# Mutating a nanobody against a DUF721 protein

The target is a DUF721 domain-containing protein from Gammaproteobacteria.

Target sequence: MLNKPPKTLQQLLARGTLAELSQRSNKAEHLSALWQQAISKELAAASRCIGLRDGVLSVAVASAAWATRLKLTEKNILKNFKKTPEIQVKSIDIRVDPSLFKQ

Starting nanobody, numbered sequentially: QVQLVESGGGLVRTGGSLRLSCAASGSISSRYFAKWYRQAPGLQREWIATIYSDDLQYYASSVEGRFTGSRENEETVYLYLNNLEPEDTAVYYCEVYDFDAQEDYWGQGTQVTVSS

This is the structural model for those sequences.
Amino acid sequence: MLNKPPKTLQQLLARGTLAELSQRSNKAEHLSALWQQAISKELAAASRCIGLRDGVLSVAVASAAWATRLKLTEKNILKNFKKTPEIQVKSIDIRVDPSLFKQ
Amino acid sequence: QVQLVESGGGLVRTGGSLRLSCAASGSISSRYFAKWYRQAPGLQREWIATIYSDDLQYYASSVEGRFTGSRENEETVYLYLNNLEPEDTAVYYCEVYDFDAQEDYWGQGTQVTVSS
Repeated sequence: MLNKPPKTLQQLLARGTLAELSQRSNKAEHLSALWQQAISKELAAASRCIGLRDGVLSVAVASAAWATRLKLTEKNILKNFKKTPEIQVKSIDIRVDPSLFKQ
Repeated sequence: QVQLVESGGGLVRTGGSLRLSCAASGSISSRYFAKWYRQAPGLQREWIATIYSDDLQYYASSVEGRFTGSRENEETVYLYLNNLEPEDTAVYYCEVYDFDAQEDYWGQGTQVTVSS
């Protein structure tokens, strides 16, 4: 005897509007916004969050000088991300890509 | 020294709505995020929401779909409580983490009571 709808169907019906909107909370754009908030204004202007996979946050920076500066502050940045458990960042992978930051 | 103040609690009937707010009494950076918790008498404090931004929010399953957070401005975080039920009766707390100061701040709580 079935006392309630199947779990999956029940979840879909209860979350119809939420399912349509929930993908906004996981978009790369929202991760970039959090990155911009979590680091200093100067570093934010010279860096760009590319993505997060398996706890590794990929970040592009405008120059080798900015890569060095980000690396020196990496421990403080990771301290901030210990406070955001829904978005787990265990390490930061830095690459230099001036083309993303246009003249 | 920064102090957080929650407000907006009160007595409301089942099915009613409230808007809680959390504001700092001192200067905090515009770069922060907020969490909401609640504690019913005799129970452990329960995490219910994390508000990174208006577009990035997480909710406990017990309140998802009924509660909505908002950062309508840089100074105040809101929690809209809709379709309230008696089991939502609790003291509601906010926590703010300031990314620049790397400091946590807590409020003293605001009471929400839901009656039949």

All structures and binding outcomes here come from computation, and none has been measured.

## Tyr52Asp

The starting design is our first template. Its Tyr52, in CDR2, packs against target Leu34, Thr84, Glu86 and Ile87 and hydrogen-bonds to Glu86. The predicted effect of Tyr52Asp is to weaken binding sharply.

No reliable pose emerges. Aspartate removes a broad packing surface and probably puts negative charge beside the acidic Glu86.

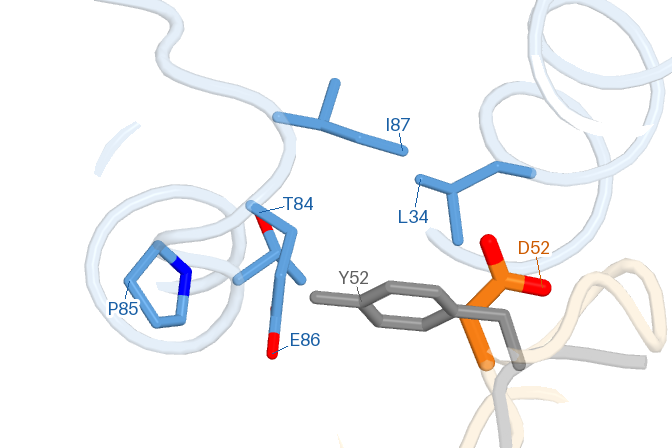
Tyr52Asp near target Leu34, Thr84 and Glu86, with the old side chain gray, the new one orange and target residues blue. Each close-up shows one of several predicted models, with close polar atoms joined by dashes; the text counts only contacts that most of the models share.

## Tyr97Phe + Phe99Tyr

In CDR3, Tyr97 hydrogen-bonds to target Asn80 and lies against Asn80 and Lys83. Phe99 contacts target Leu34, Gln37, Ala38, Asn80 and Thr84. This mutant is predicted to bind far less strongly.

Its placement is uncertain. Moving a hydroxyl between rings could cost a hydrogen bond at 97, crowd a snug site at 99, or both.

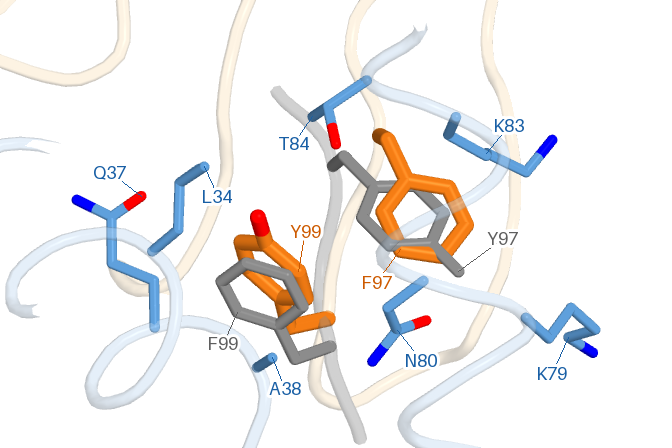
Tyr97Phe + Phe99Tyr with target Leu34, Gln37, Asn80 and Lys83.

## Arg31Asn + Asp55Gly

Arg31, in CDR1, hydrogen-bonds to the backbone of target Gln37 and Ile39. Asp55, in CDR2, rests on target His30 and bonds to it through the backbone. Predicted affinity after both mutations is greatly reduced.

The complex is poorly defined. Asparagine may be too short to replace arginine, though the pair doesn't separate the two effects.

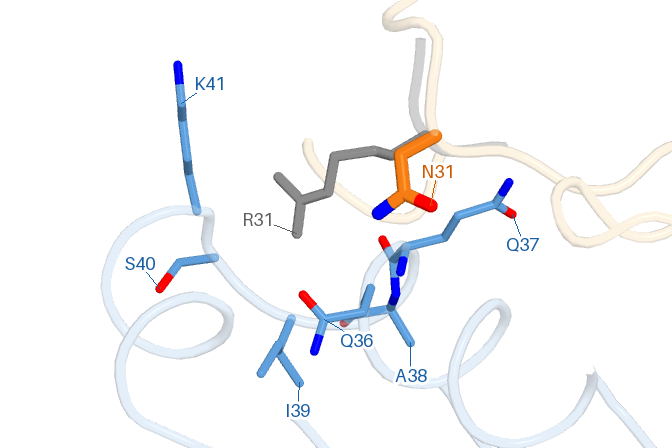
Arg31Asn beside target Gln37 and Ile39.

## Tyr97Asp

Here the nanobody's Tyr97, which touches target Asn80 and Lys83, changes alone. With Tyr97Asp, the binder is expected to hold the target much less firmly.

There is no dependable pose. An acid near Lys83 sounds attractive, but aspartate likely lacks tyrosine's reach and packing surface.

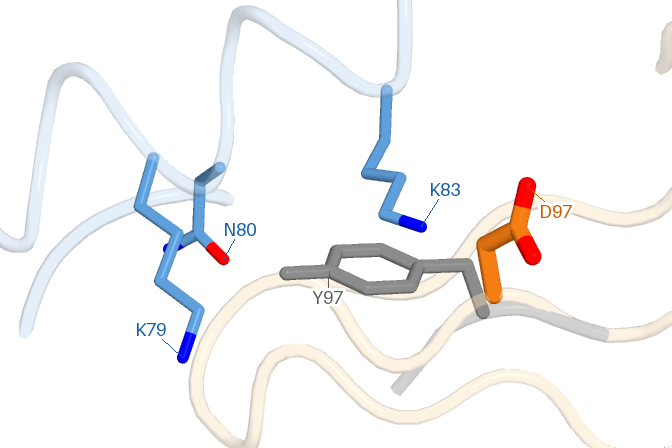
Tyr97Asp near target Lys79, Asn80 and Lys83.

## Phe33Ile + Leu56Asn

Phe33, in CDR1, leans on target Lys83 and Thr84, while Leu56, in CDR2, leans on target His30. Together, the mutations weaken predicted binding.

The model can't place this mutant with confidence. Losing leucine's nonpolar contact may matter, but either mutation could be responsible.

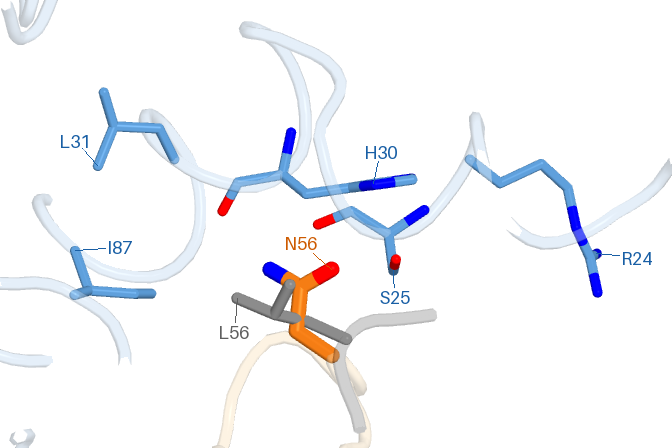
Leu56Asn near target His30 and Leu31.

## Tyr52His + Gln102Gly

Tyr52 sits against target Leu34 and Glu86. Gln102, in CDR3, packs against target Lys79 and Asn80 and hydrogen-bonds to Asn80 and the Asn76 backbone. The mutant is expected to bind much more weakly.

No convincing arrangement appears. Glycine cannot supply glutamine's side-chain bonds, and histidine is smaller and more polar than tyrosine, so both ends of the interface may suffer.

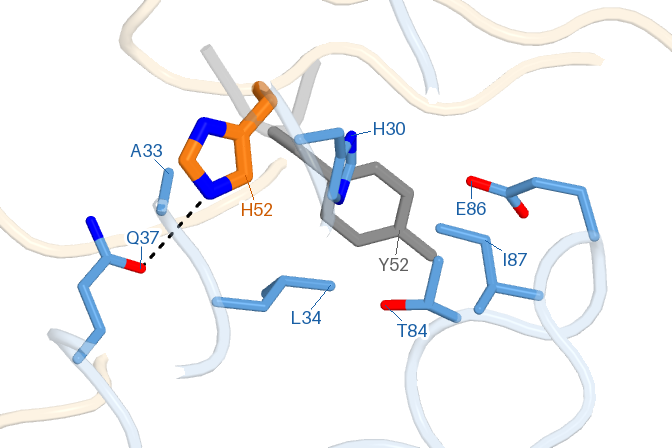
Tyr52His with target Leu34, Thr84 and Glu86.

## Leu56Arg + Asp104Gln

Leu56 touches target His30, and Asp104, in CDR3, forms a salt bridge with target Lys83. Modelled affinity after this pair is reduced.

The pose shifts. Arg56 reaches target Ala33 and Gln36, but Gln104 only grazes Lys83. The nanobody's Lys35 gains bonds to target Lys83 and Glu86, while its Phe33 and Tyr52 leave Thr84. The new contacts apparently don't repay the lost packing and charge pairing.

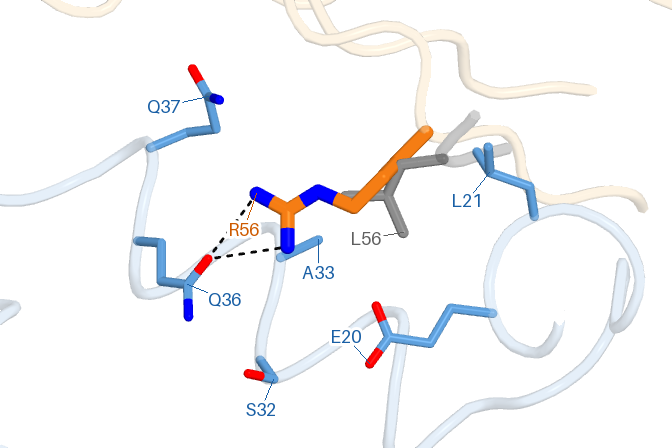
Leu56Arg near target Ala33 and Gln36.

## Tyr52Gln + Tyr97Gln

Both tyrosines combine packing with a hydrogen bond, Tyr52 to target Glu86 and Tyr97 to target Asn80. With glutamines instead, the binder is predicted to grip far less firmly.

The pose is unresolved. Glutamine can hydrogen-bond, but it probably replaces too little of the rings' surface.

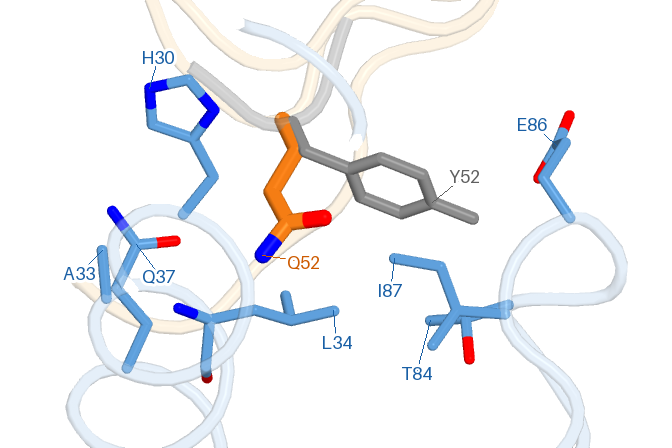
Tyr52Gln among target Leu34, Thr84 and Glu86.

## Arg31Lys + Lys35Arg

In CDR1, Arg31 bonds to the target backbone at Gln37 and Ile39, while Lys35 merely brushes target Lys83 and Pro85. What this swap does to predicted binding is strengthen it, and the mutant becomes the template.

In a shifted pose, Lys31 still packs on Gln37 and bonds to Ile39. Arg35 forms a salt bridge with target Glu86 and a hydrogen bond to the Lys83 backbone. Its long, branched end plausibly suits both partners, although neither mutation is tested alone.

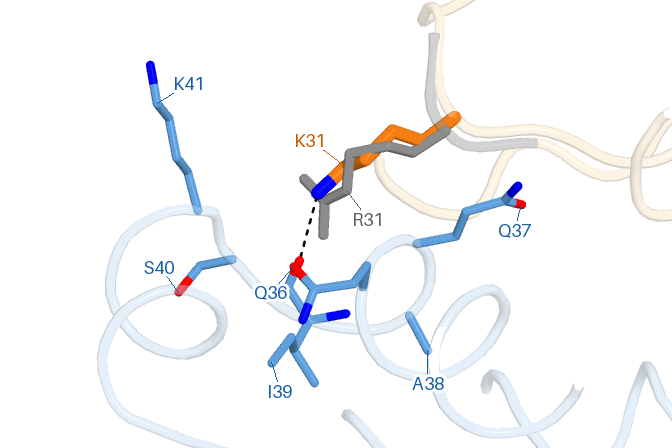
Arg31Lys beside target Gln37 and Ile39.

## Phe33Ser + Asp54Ala

Phe33 packs against target Lys83 and Thr84, and Asp54, in CDR2, has no lasting target contact. This mutant is predicted to bind more strongly, so it is the new template.

Neither new residue touches the target steadily, and the nanobody's Phe99 loses contact with target Ala38. The contacts don't explain the gain, but the ring at 33 is evidently dispensable here.

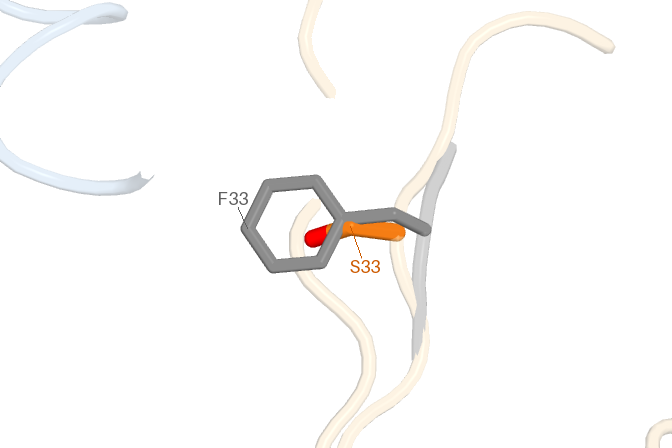
Phe33Ser, with no target residue close enough to draw.

## Leu56Ile

The nanobody's Leu56 rests on target His30. Predicted affinity after Leu56Ile is essentially unchanged, and the template keeps leucine.

The pose moves, but Ile56 still meets His30, and the nanobody's Tyr58 gains a hydrogen bond to it. Either nonpolar isomer seems adequate.

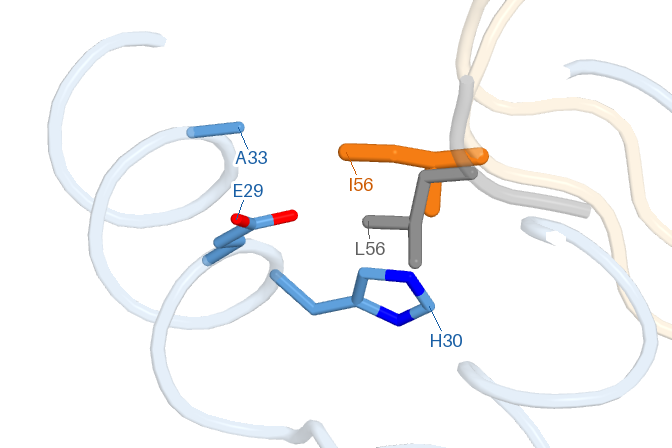
Leu56Ile near target Glu29, His30 and Ala33.

## Tyr52Leu

Tyr52 now packs against target Leu34, Thr84 and Glu86, bonding to Glu86 and, through its backbone, to Gln37. With Tyr52Leu, the binder is expected to hold on about as firmly. The template stays.

Leu52 keeps the backbone bond and the packing on Thr84 and Glu86. Framework residues Arg45 and Trp47 pick up target Pro6 and Leu9. Nonpolar bulk at 52 may matter more than the hydroxyl.

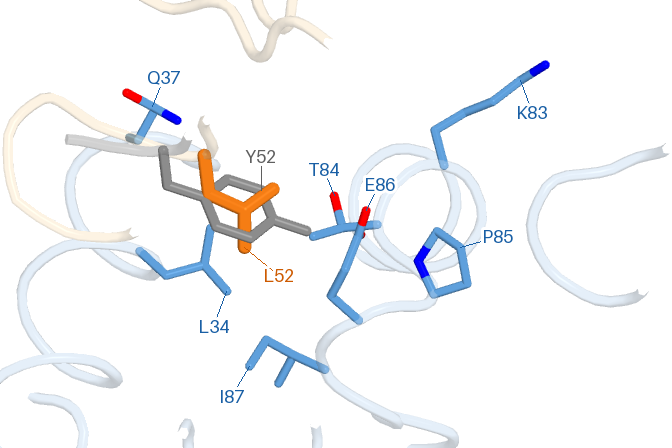
Tyr52Leu with target Gln37, Thr84 and Glu86.

## Tyr58Asp + Asp104Glu

Tyr58, in CDR2, lies against target Glu86 and Ile87, and Asp104 pairs with target Lys83. These mutations are predicted to weaken binding.

Glu104 keeps the salt bridge, while Asp58 pairs with target Arg24 instead. The nanobody's Tyr52 loses its bond to Glu86, and Arg35 its bond to Lys83. Another acid near Glu86 may disturb this patch.

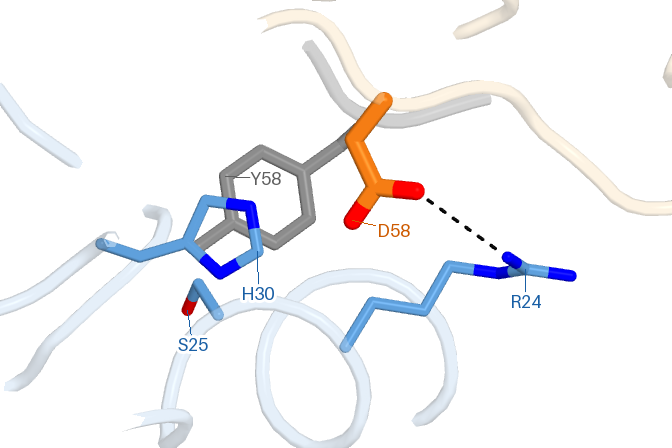
Tyr58Asp near target Arg24, Ser25 and His30.

## Tyr52Leu + Tyr97His

Tyr52 covers target Leu34, Thr84 and Glu86, and Tyr97 engages target Asn80 and Lys83. The double mutant is expected to bind far less strongly.

No trustworthy pose results. Since Tyr52Leu alone is tolerated in this template, Tyr97His is the likely cause, perhaps because histidine can't reach as far.

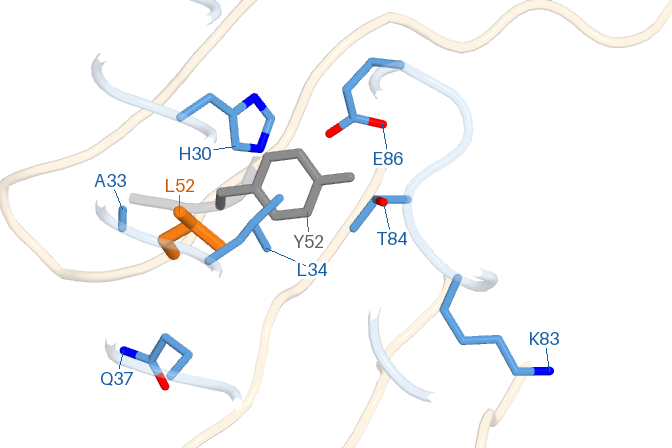
Tyr52Leu among target Leu34, Thr84 and Glu86.

## Arg35Gln + Gln102Trp

Arg35 bonds to target Glu86 and the Lys83 backbone, while Gln102 bonds to target Asn76 and Asn80. Computed affinity after this pair is sharply reduced.

The binder finds no clear position. Glutamine at 35 cannot form the salt bridge, and tryptophan may be too bulky for the polar site at 102.

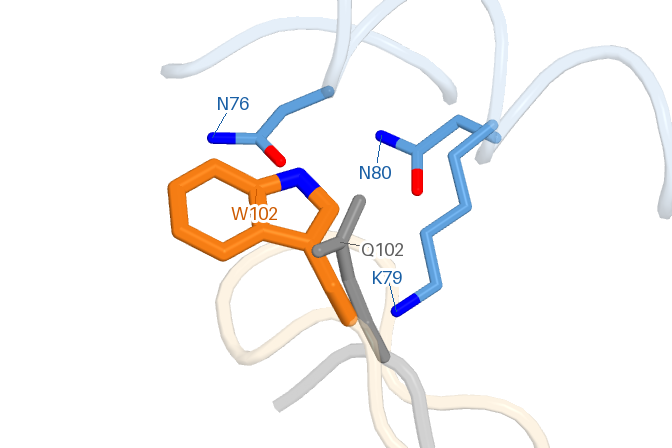
Gln102Trp beside target Asn76, Lys79 and Asn80.

## Asp55Gly

In the current template, Asp55 only skims target His30. With Asp55Gly, the binder is predicted to hold the target more firmly, and the mutation is kept.

Gly55 makes no steady contact, but the pose shifts and the nanobody's Tyr32, Ser53 and Ala54 gain hydrogen bonds to target Gln37, while Tyr52 loses its own. Glycine may let CDR2 settle closer. This casts suspicion on Arg31Asn in the earlier pairing, though that template differed.

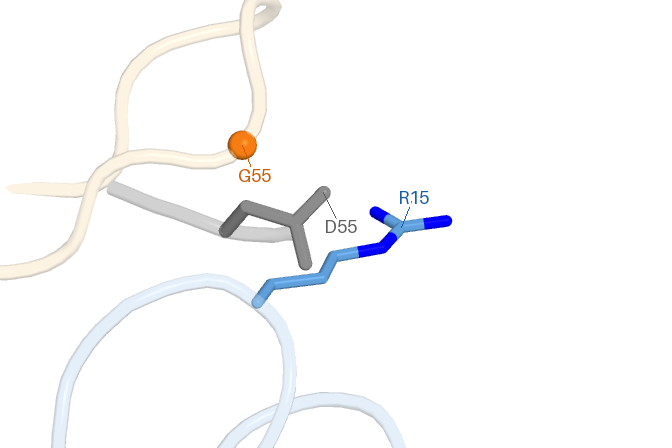
Asp55Gly with target Arg15.

## What this target wants

The best design carries Arg31Lys + Phe33Ser + Lys35Arg + Asp54Ala + Asp55Gly. Its modelled interface is confident, and its predicted binding is far stronger than the starting design's.

Final sequence: QVQLVESGGGLVRTGGSLRLSCAASGSISSKYSARWYRQAPGLQREWIATIYSAGLQYYASSVEGRFTGSRENEETVYLYLNNLEPEDTAVYYCEVYDFDAQEDYWGQGTQVTVSS

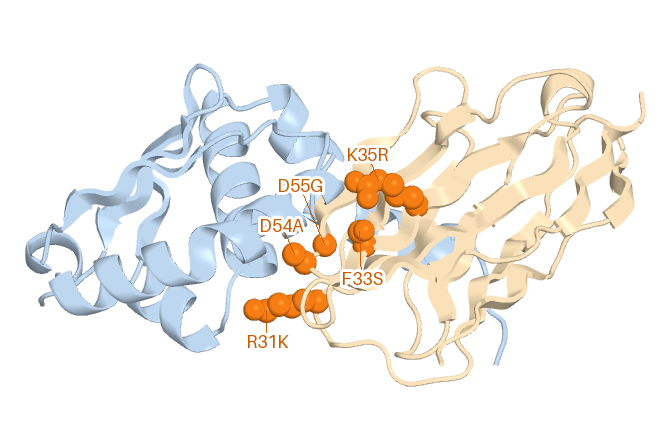
The final complex, with the target pale blue, the binder pale orange and mutated side chains as orange spheres.

The predictions favor keeping CDR3's Tyr97, Phe99 and Gln102 around target Asn80, with an acid at 104 facing Lys83. Tyr97 looks especially sensitive, as every mutant replacing it fares far worse.

Around target Glu86, they favor arginine at binder position 35, tyrosine or leucine at 52, and tyrosine at 58. They also favor a long basic residue at 31 reaching the target backbone near Ile39, leucine or isoleucine at 56 against target His30, and small residues at 33, 54 and 55. Several of these preferences rest on paired mutations.

The predictions argue against placing acids beside target Glu86, replacing the interface tyrosines with smaller polar residues, or giving up the salt bridges to target Lys83 and Glu86.